# Shaping a nanobody against a bacterial DUF3574 protein

The target is a bacterial DUF3574 domain-containing protein.

Target sequence: MRRLAPLFILWAIACSSVLYVREQCDTLYFGTARPDGTSVTDAEWRQFVREVIEPHVPGFTQWAAQGEWKGKSEATHIVQIVHSAREQPPIAQMIAEYKQRFAQESVLHVRSIVWLQVR

Starting nanobody, numbered sequentially rather than by an antibody scheme: QVQLVESGGGLVQPGGSLRLSCAASRSISSFFSMGWYRQAPGKERESVASHYSTGSTYYADSVKGRFTISRDNAKNTVYLQMNSLKPEDTAVYYCTTIDLRTGEISWGQGTQVTVSS

Modelled complex:
Amino acid sequence: MRRLAPLFILWAIACSSVLYVREQCDTLYFGTARPDGTSVTDAEWRQFVREVIEPHVPGFTQWAAQGEWKGKSEATHIVQIVHSAREQPPIAQMIAEYKQRFAQESVLHVRSIVWLQVR
Amino acid sequence: QVQLVESGGGLVQPGGSLRLSCAASRSISSFFSMGWYRQAPGKERESVASHYSTGSTYYADSVKGRFTISRDNAKNTVYLQMNSLKPEDTAVYYCTTIDLRTGEISWGQGTQVTVSS
């Protein structure tokens, strides 16, 4: 009689390796307040997304939010990019372009590790 | 380190034209973006035009339809063709680059453009 333990081990290993893939989730917080008291407009934001983000990032999610920093509130555009560690989006470059175009001092960048499955 | 050498600035009458050049010490393919900023006395700096590694371009609203950015990859040079110049275009114009790999920003020394009668 063959032992069932070897077949059980092979089946369990194959099952676990297919369930979820470990990837990176980069979240970018683009504040809209300018030093001169004006704001980055929705038209200017759409132009930045079309010209800078879309050509370099094949898939991302964005939404509008309100940010609080040192007692100041501002409208904020959030961009979330899920990608493999081997396929790094040009985040530093996109942040540098945003800061240059809109006179921003900083952009908050949060990276997290995620386990995902596309169903 | 990238070195950026601007040229083509000068004095011109309103309605006139100038062509700025910026020669880079490295291939244009090594930049995420290459473009032009300007700063007038007593004013904040502003982005004027940019050429991206993707081939797309950006223009500030104040210059759309009057300025054209282009590049010559063989010469590692970006150009700003400035037409229908106005006194409001008077500024020091800076060539800028963003490194394709690191996002590091580099600046030229600037070239003066003066538009007056």

All structures and binding changes here come from computational predictions of each variant's interface, not from measurements.

## CDR2 and CDR3

What happens when the binder takes Y to D at position 52, in CDR2, and G to S at 103, in CDR3? The pair is predicted to weaken binding, so the starting design remains the template for further substitutions. Y52 lies against target V52 and E97 and hydrogen-bonds to E97 and R101, whereas aspartate only grazes E51. A short acid probably suits this acidic neighborhood poorly, although S103 packs closer and binder S50 gains a bond to E97.

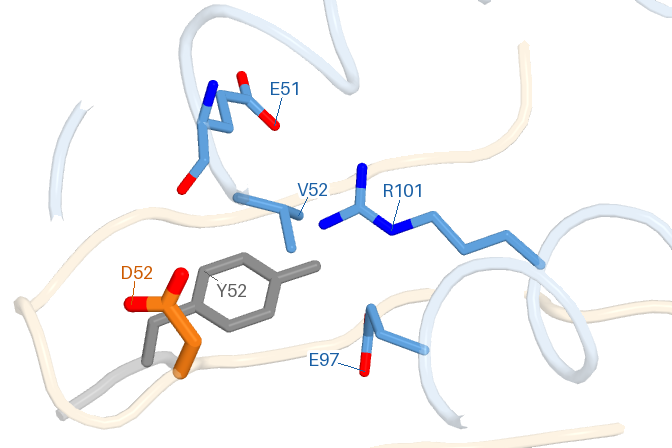
Y to D at position 52, with the old side chain gray, the new one orange, and target E51, V52, E97 and R101 blue. The close-ups each come from a single predicted structure, whose polar contacts are dashed; the description keeps to bonds found in a majority of the models.

What about G to A at position 103 with I to V at 105, both in CDR3? This is a predicted gain, and the variant becomes the template. Alanine rests against target A92 and Q93, which glycine hardly reaches, while valine keeps Q100 but leaves A96. Binder W107 also gains a hydrogen bond to Q100. The added methyl may fill a gap, but neither substitution is tested alone.

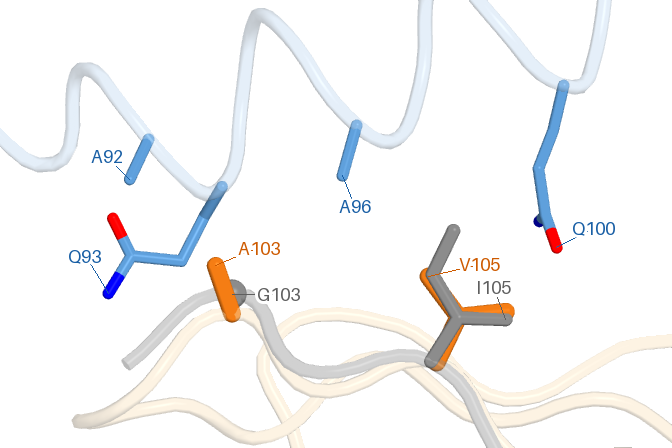
G to A at position 103 and I to V at 105, with target A92, Q93, A96 and Q100.

Does R to Y at CDR3 position 101, with V to I at 105, make a difference? Predicted binding hardly moves, and the template stays. Isoleucine regains target A96, while hydrogen bonds from the binder's 101 backbone to Q93 and from W107 to Q100 disappear. These changes may offset each other.

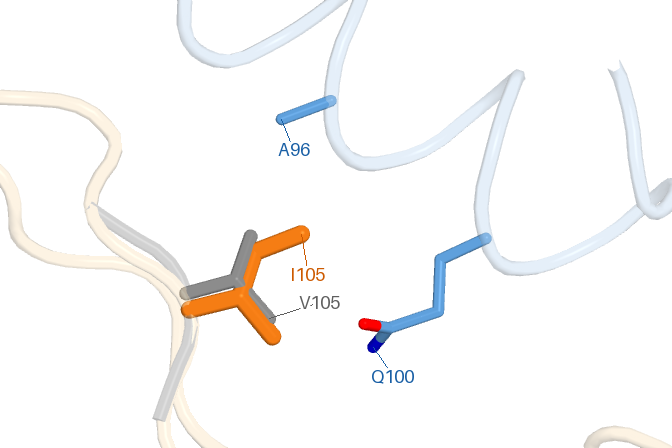
V to I at position 105, beside target A96 and Q100.

## CDR1 and CDR2

How does the binder take S to P at position 33, in CDR1, with Y to L at 59, in CDR2? The pair is expected to hurt badly and is dropped. In the template, S33 hydrogen-bonds to target E97 and Y59 skims Q47; the variant cannot be placed reliably. Proline lacks the hydroxyl and constrains the backbone, a plausible cause, though leucine may contribute.

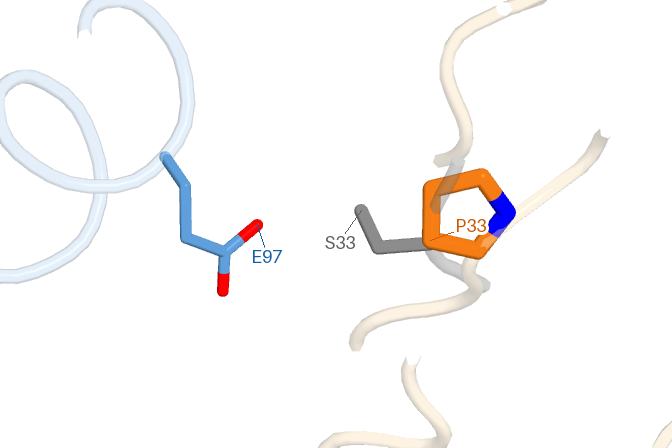
S to P at position 33, overlaid on the template's pose near target E97.

And S to N at position 56, in CDR2? This is predicted to strengthen binding and is carried forward. Serine only brushes target E51, whereas asparagine hydrogen-bonds to its backbone, probably because the longer side chain spans the gap.

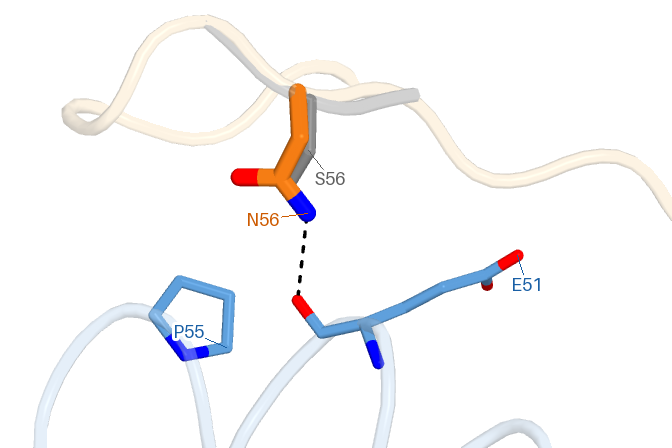
S to N at position 56, with target E51 and P55.

What follows from F to G at position 32, in CDR1, with Y to I at 58, in CDR2? A large predicted loss rules the variant out. Binder F32 nestles among target V52, H56, P90, Q93 and M94, and Y58 covers Q47, E51 and R101. No dependable bound arrangement emerges without these rings, suggesting that one or both anchor the interface.

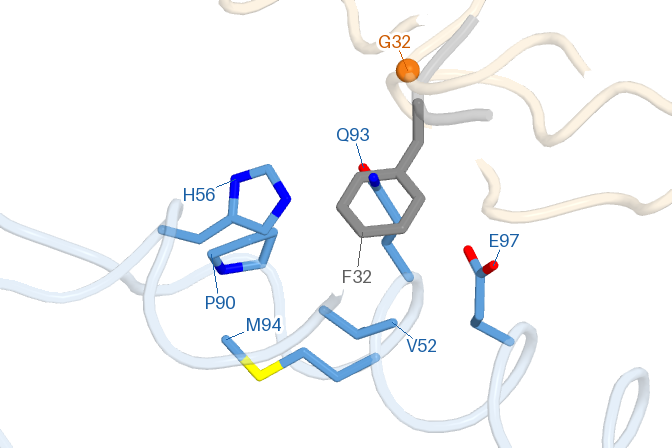
F to G at position 32, amid target V52, H56, P90, Q93 and M94.

## Along the target's helices

Does L to I at position 100, in CDR3, matter? It is predicted to be tolerated, with no gain, and is not adopted. Both residues hydrogen-bond to target Q93 through their backbone, which presumably makes side-chain branching unimportant.

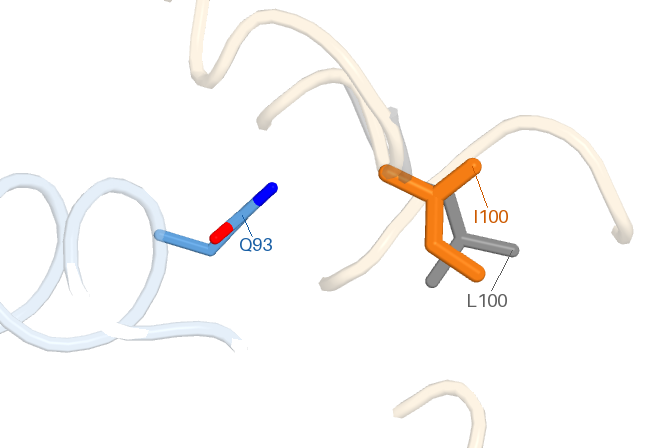
L to I at position 100, beside target Q93.

How about N to H at position 56 with A to T at 103? Together they are predicted to impair binding severely, so neither is kept. Histidine leans on target P55 and gives up the bond to E51, while threonine preserves the packing on A92 and Q93. A bond to target Q100 also passes from binder W107 to T96. Losing the E51 bond may matter, but so may threonine's bulk.

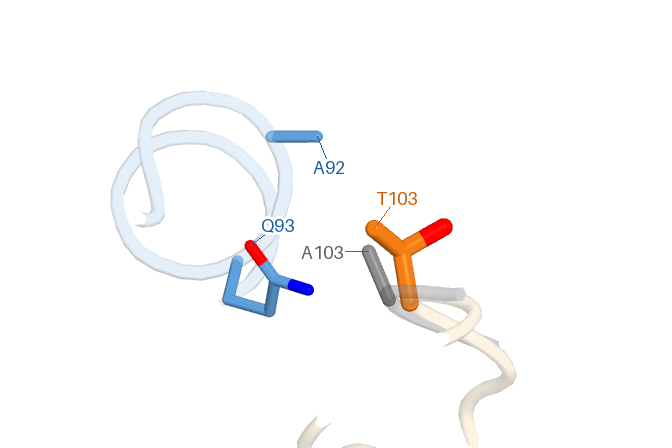
A to T at position 103, with target A92 and Q93.

What do F to W at position 32 and N to S at 56 bring? They are expected to hurt, and the template stands. Tryptophan trades target V52 for E97, and serine fails to bond to E51. Binder S33 loses its bond to E97 too, so the larger ring may be displacing its neighbors.

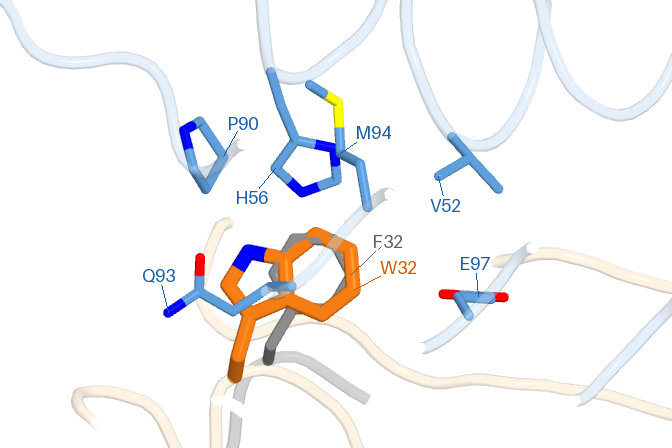
F to W at position 32, among target V52, H56, M94 and E97.

Where do T to Q at CDR2 position 54 and I to E at CDR3 position 98 lead? The variant is predicted to be highly damaging and is discarded. In the template, T54 touches target P55 and H56, and I98 sits against Q93, A96 and E97. The variant has no trustworthy placement, but glutamate would plausibly be repelled by E97.

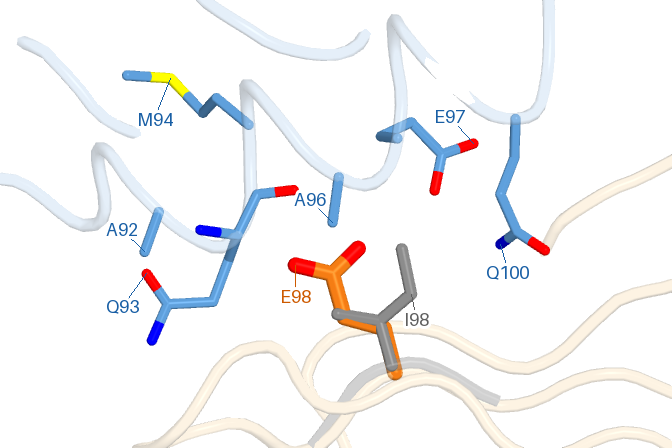
I to E at position 98, overlaid on the template's pose near target Q93, A96 and E97.

What if F to M at position 32 accompanies T to K at 102, in CDR3? Predicted binding falls sharply, and both are left behind. Methionine retains target H56 and Q93 but loses V52, P90 and M94. Lysine, like threonine, scarcely meets Q93, so the missing ring is the likelier explanation.

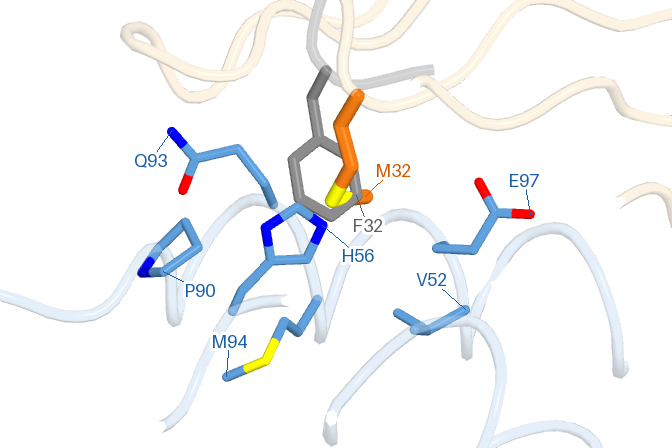
F to M at position 32, with target V52, H56, P90, Q93 and M94.

And if F to M at position 32 comes with I to P at 98? This too is a large predicted loss, leaving the template unchanged. No reliable complex is available to inspect, but the pair may disturb both F32's hydrophobic patch and I98's fit against target Q93, A96 and E97.

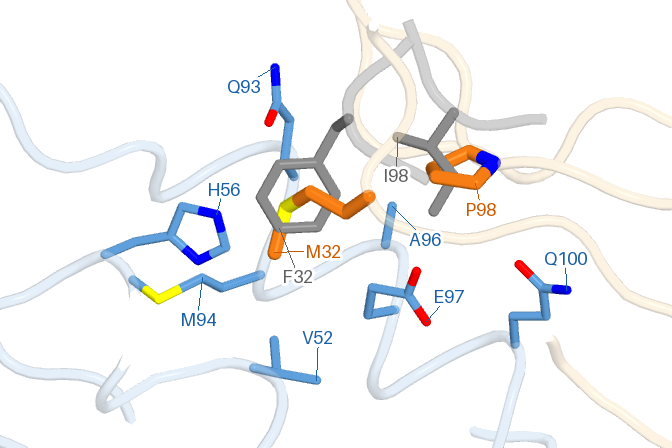
F to M at position 32 and I to P at 98, with target V52, H56, Q93, A96 and E97.

## Around target P55

What does T to Q at position 54 do alone? It is predicted to be neutral and is not retained. Glutamine lies against target P55 and H56 just as threonine does. This points to the glutamate at binder position 98 as the main problem in the earlier pair.

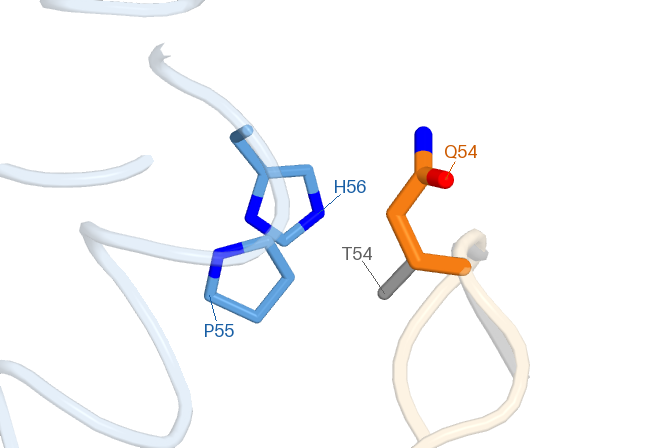
T to Q at position 54, beside target P55 and H56.

How does T to R at position 54 fare with N to S at 56? The pair is predicted to improve binding and enters the template. Arginine keeps the packing on target P55 and H56 and adds a hydrogen bond to the P55 backbone. Serine now both packs against E51 and bonds to its backbone. Binder S53 gains a bond to target H56, though W107 loses its bond to Q100. Serine did little at 56 before, so its value seems to depend on its neighbors.

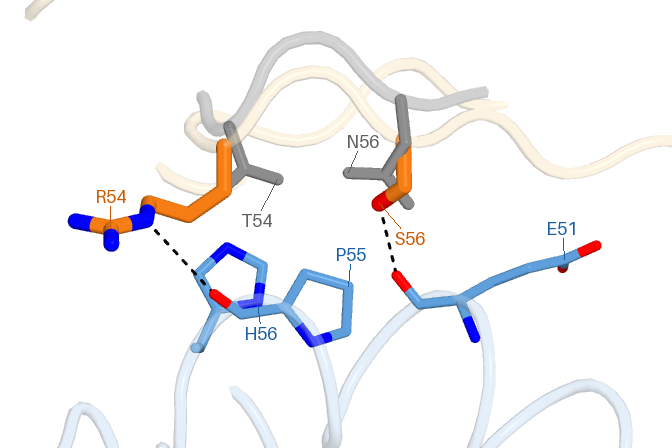
T to R at position 54 and N to S at 56, with target E51, P55 and H56.

## The flanks of CDR1 and CDR2

Is anything changed by I to L at position 28, in CDR1? Binding is expected to stay about the same, and isoleucine remains. Neither residue makes lasting contact with the target.

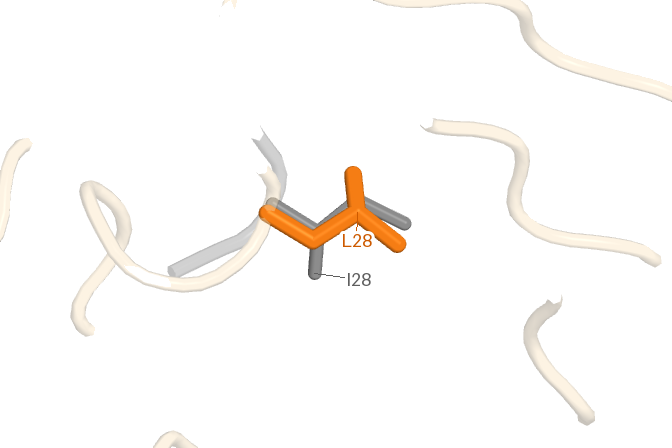
I to L at position 28, with no target residue near enough to draw.

What comes of Y to Q at position 58? It is predicted to weaken binding greatly, so tyrosine stays. Glutamine keeps target E51 but loses Q47 and R101, and binder S56 stops packing against E51. A flexible amide apparently cannot replace the broad ring.

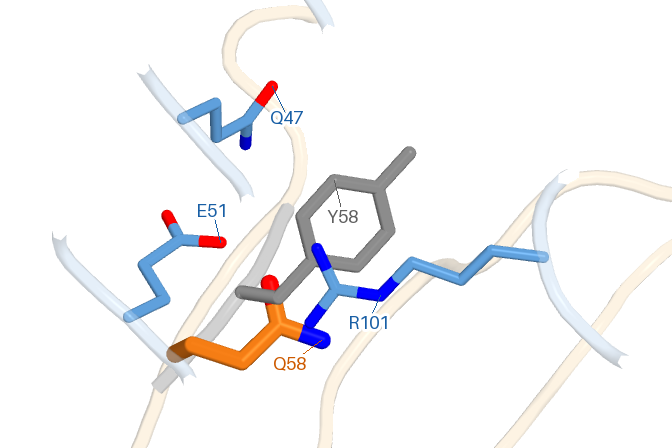
Y to Q at position 58, with target Q47, E51 and R101.

And Y to S at position 58? This is also a predicted loss, though a smaller one, and is set aside. Serine touches target E51 and hydrogen-bonds to E51 and R101, perhaps partly compensating for the ring. However, binder S53 and S56 lose their bonds to the target.

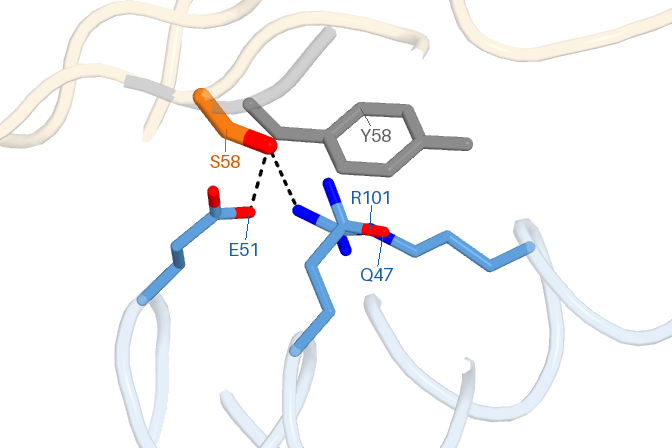
Y to S at position 58, with target Q47, E51 and R101.

## The whole interface

The best design carries T to R at position 54, G to A at 103 and I to V at 105, with position 56 back at serine. It is predicted to bind far better than the start, with a confidently modelled interface.

Final sequence: QVQLVESGGGLVQPGGSLRLSCAASRSISSFFSMGWYRQAPGKERESVASHYSRGSTYYADSVKGRFTISRDNAKNTVYLQMNSLKPEDTAVYYCTTIDLRTAEVSWGQGTQVTVSS

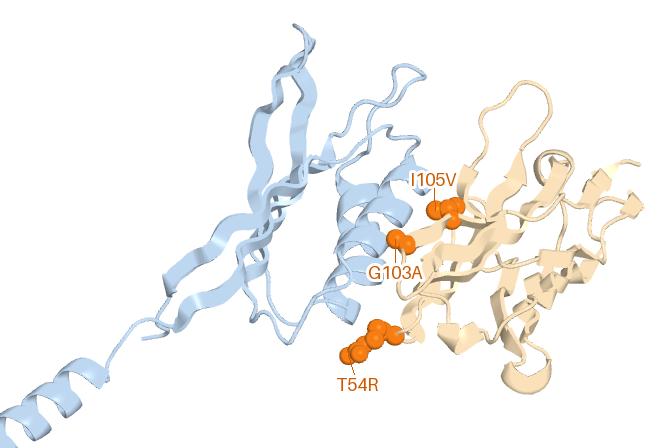
The final complex, with the target pale blue, the binder pale orange and side chains that differ from the start as orange spheres.

What, then, does this target want? The predictions favor aromatic binder residues against its helices: phenylalanine at 32 on the patch around V52, P90 and M94, and tyrosines at 52 and 58 near E97, R101 and E51. In CDR3, they favor hydrophobic I98, small A103 paired with V105, and backbone bonds from 100 and 101 to target Q93. Polar partners complete the fit, with binder S33 bonding to E97, and R54 and S56 to the target's backbone.

The predictions argue against replacing the ring at 58 or putting an acid at 98. On the less direct evidence of paired substitutions, they also discourage aspartate at 52, proline at 33 or 98, and resizing F32.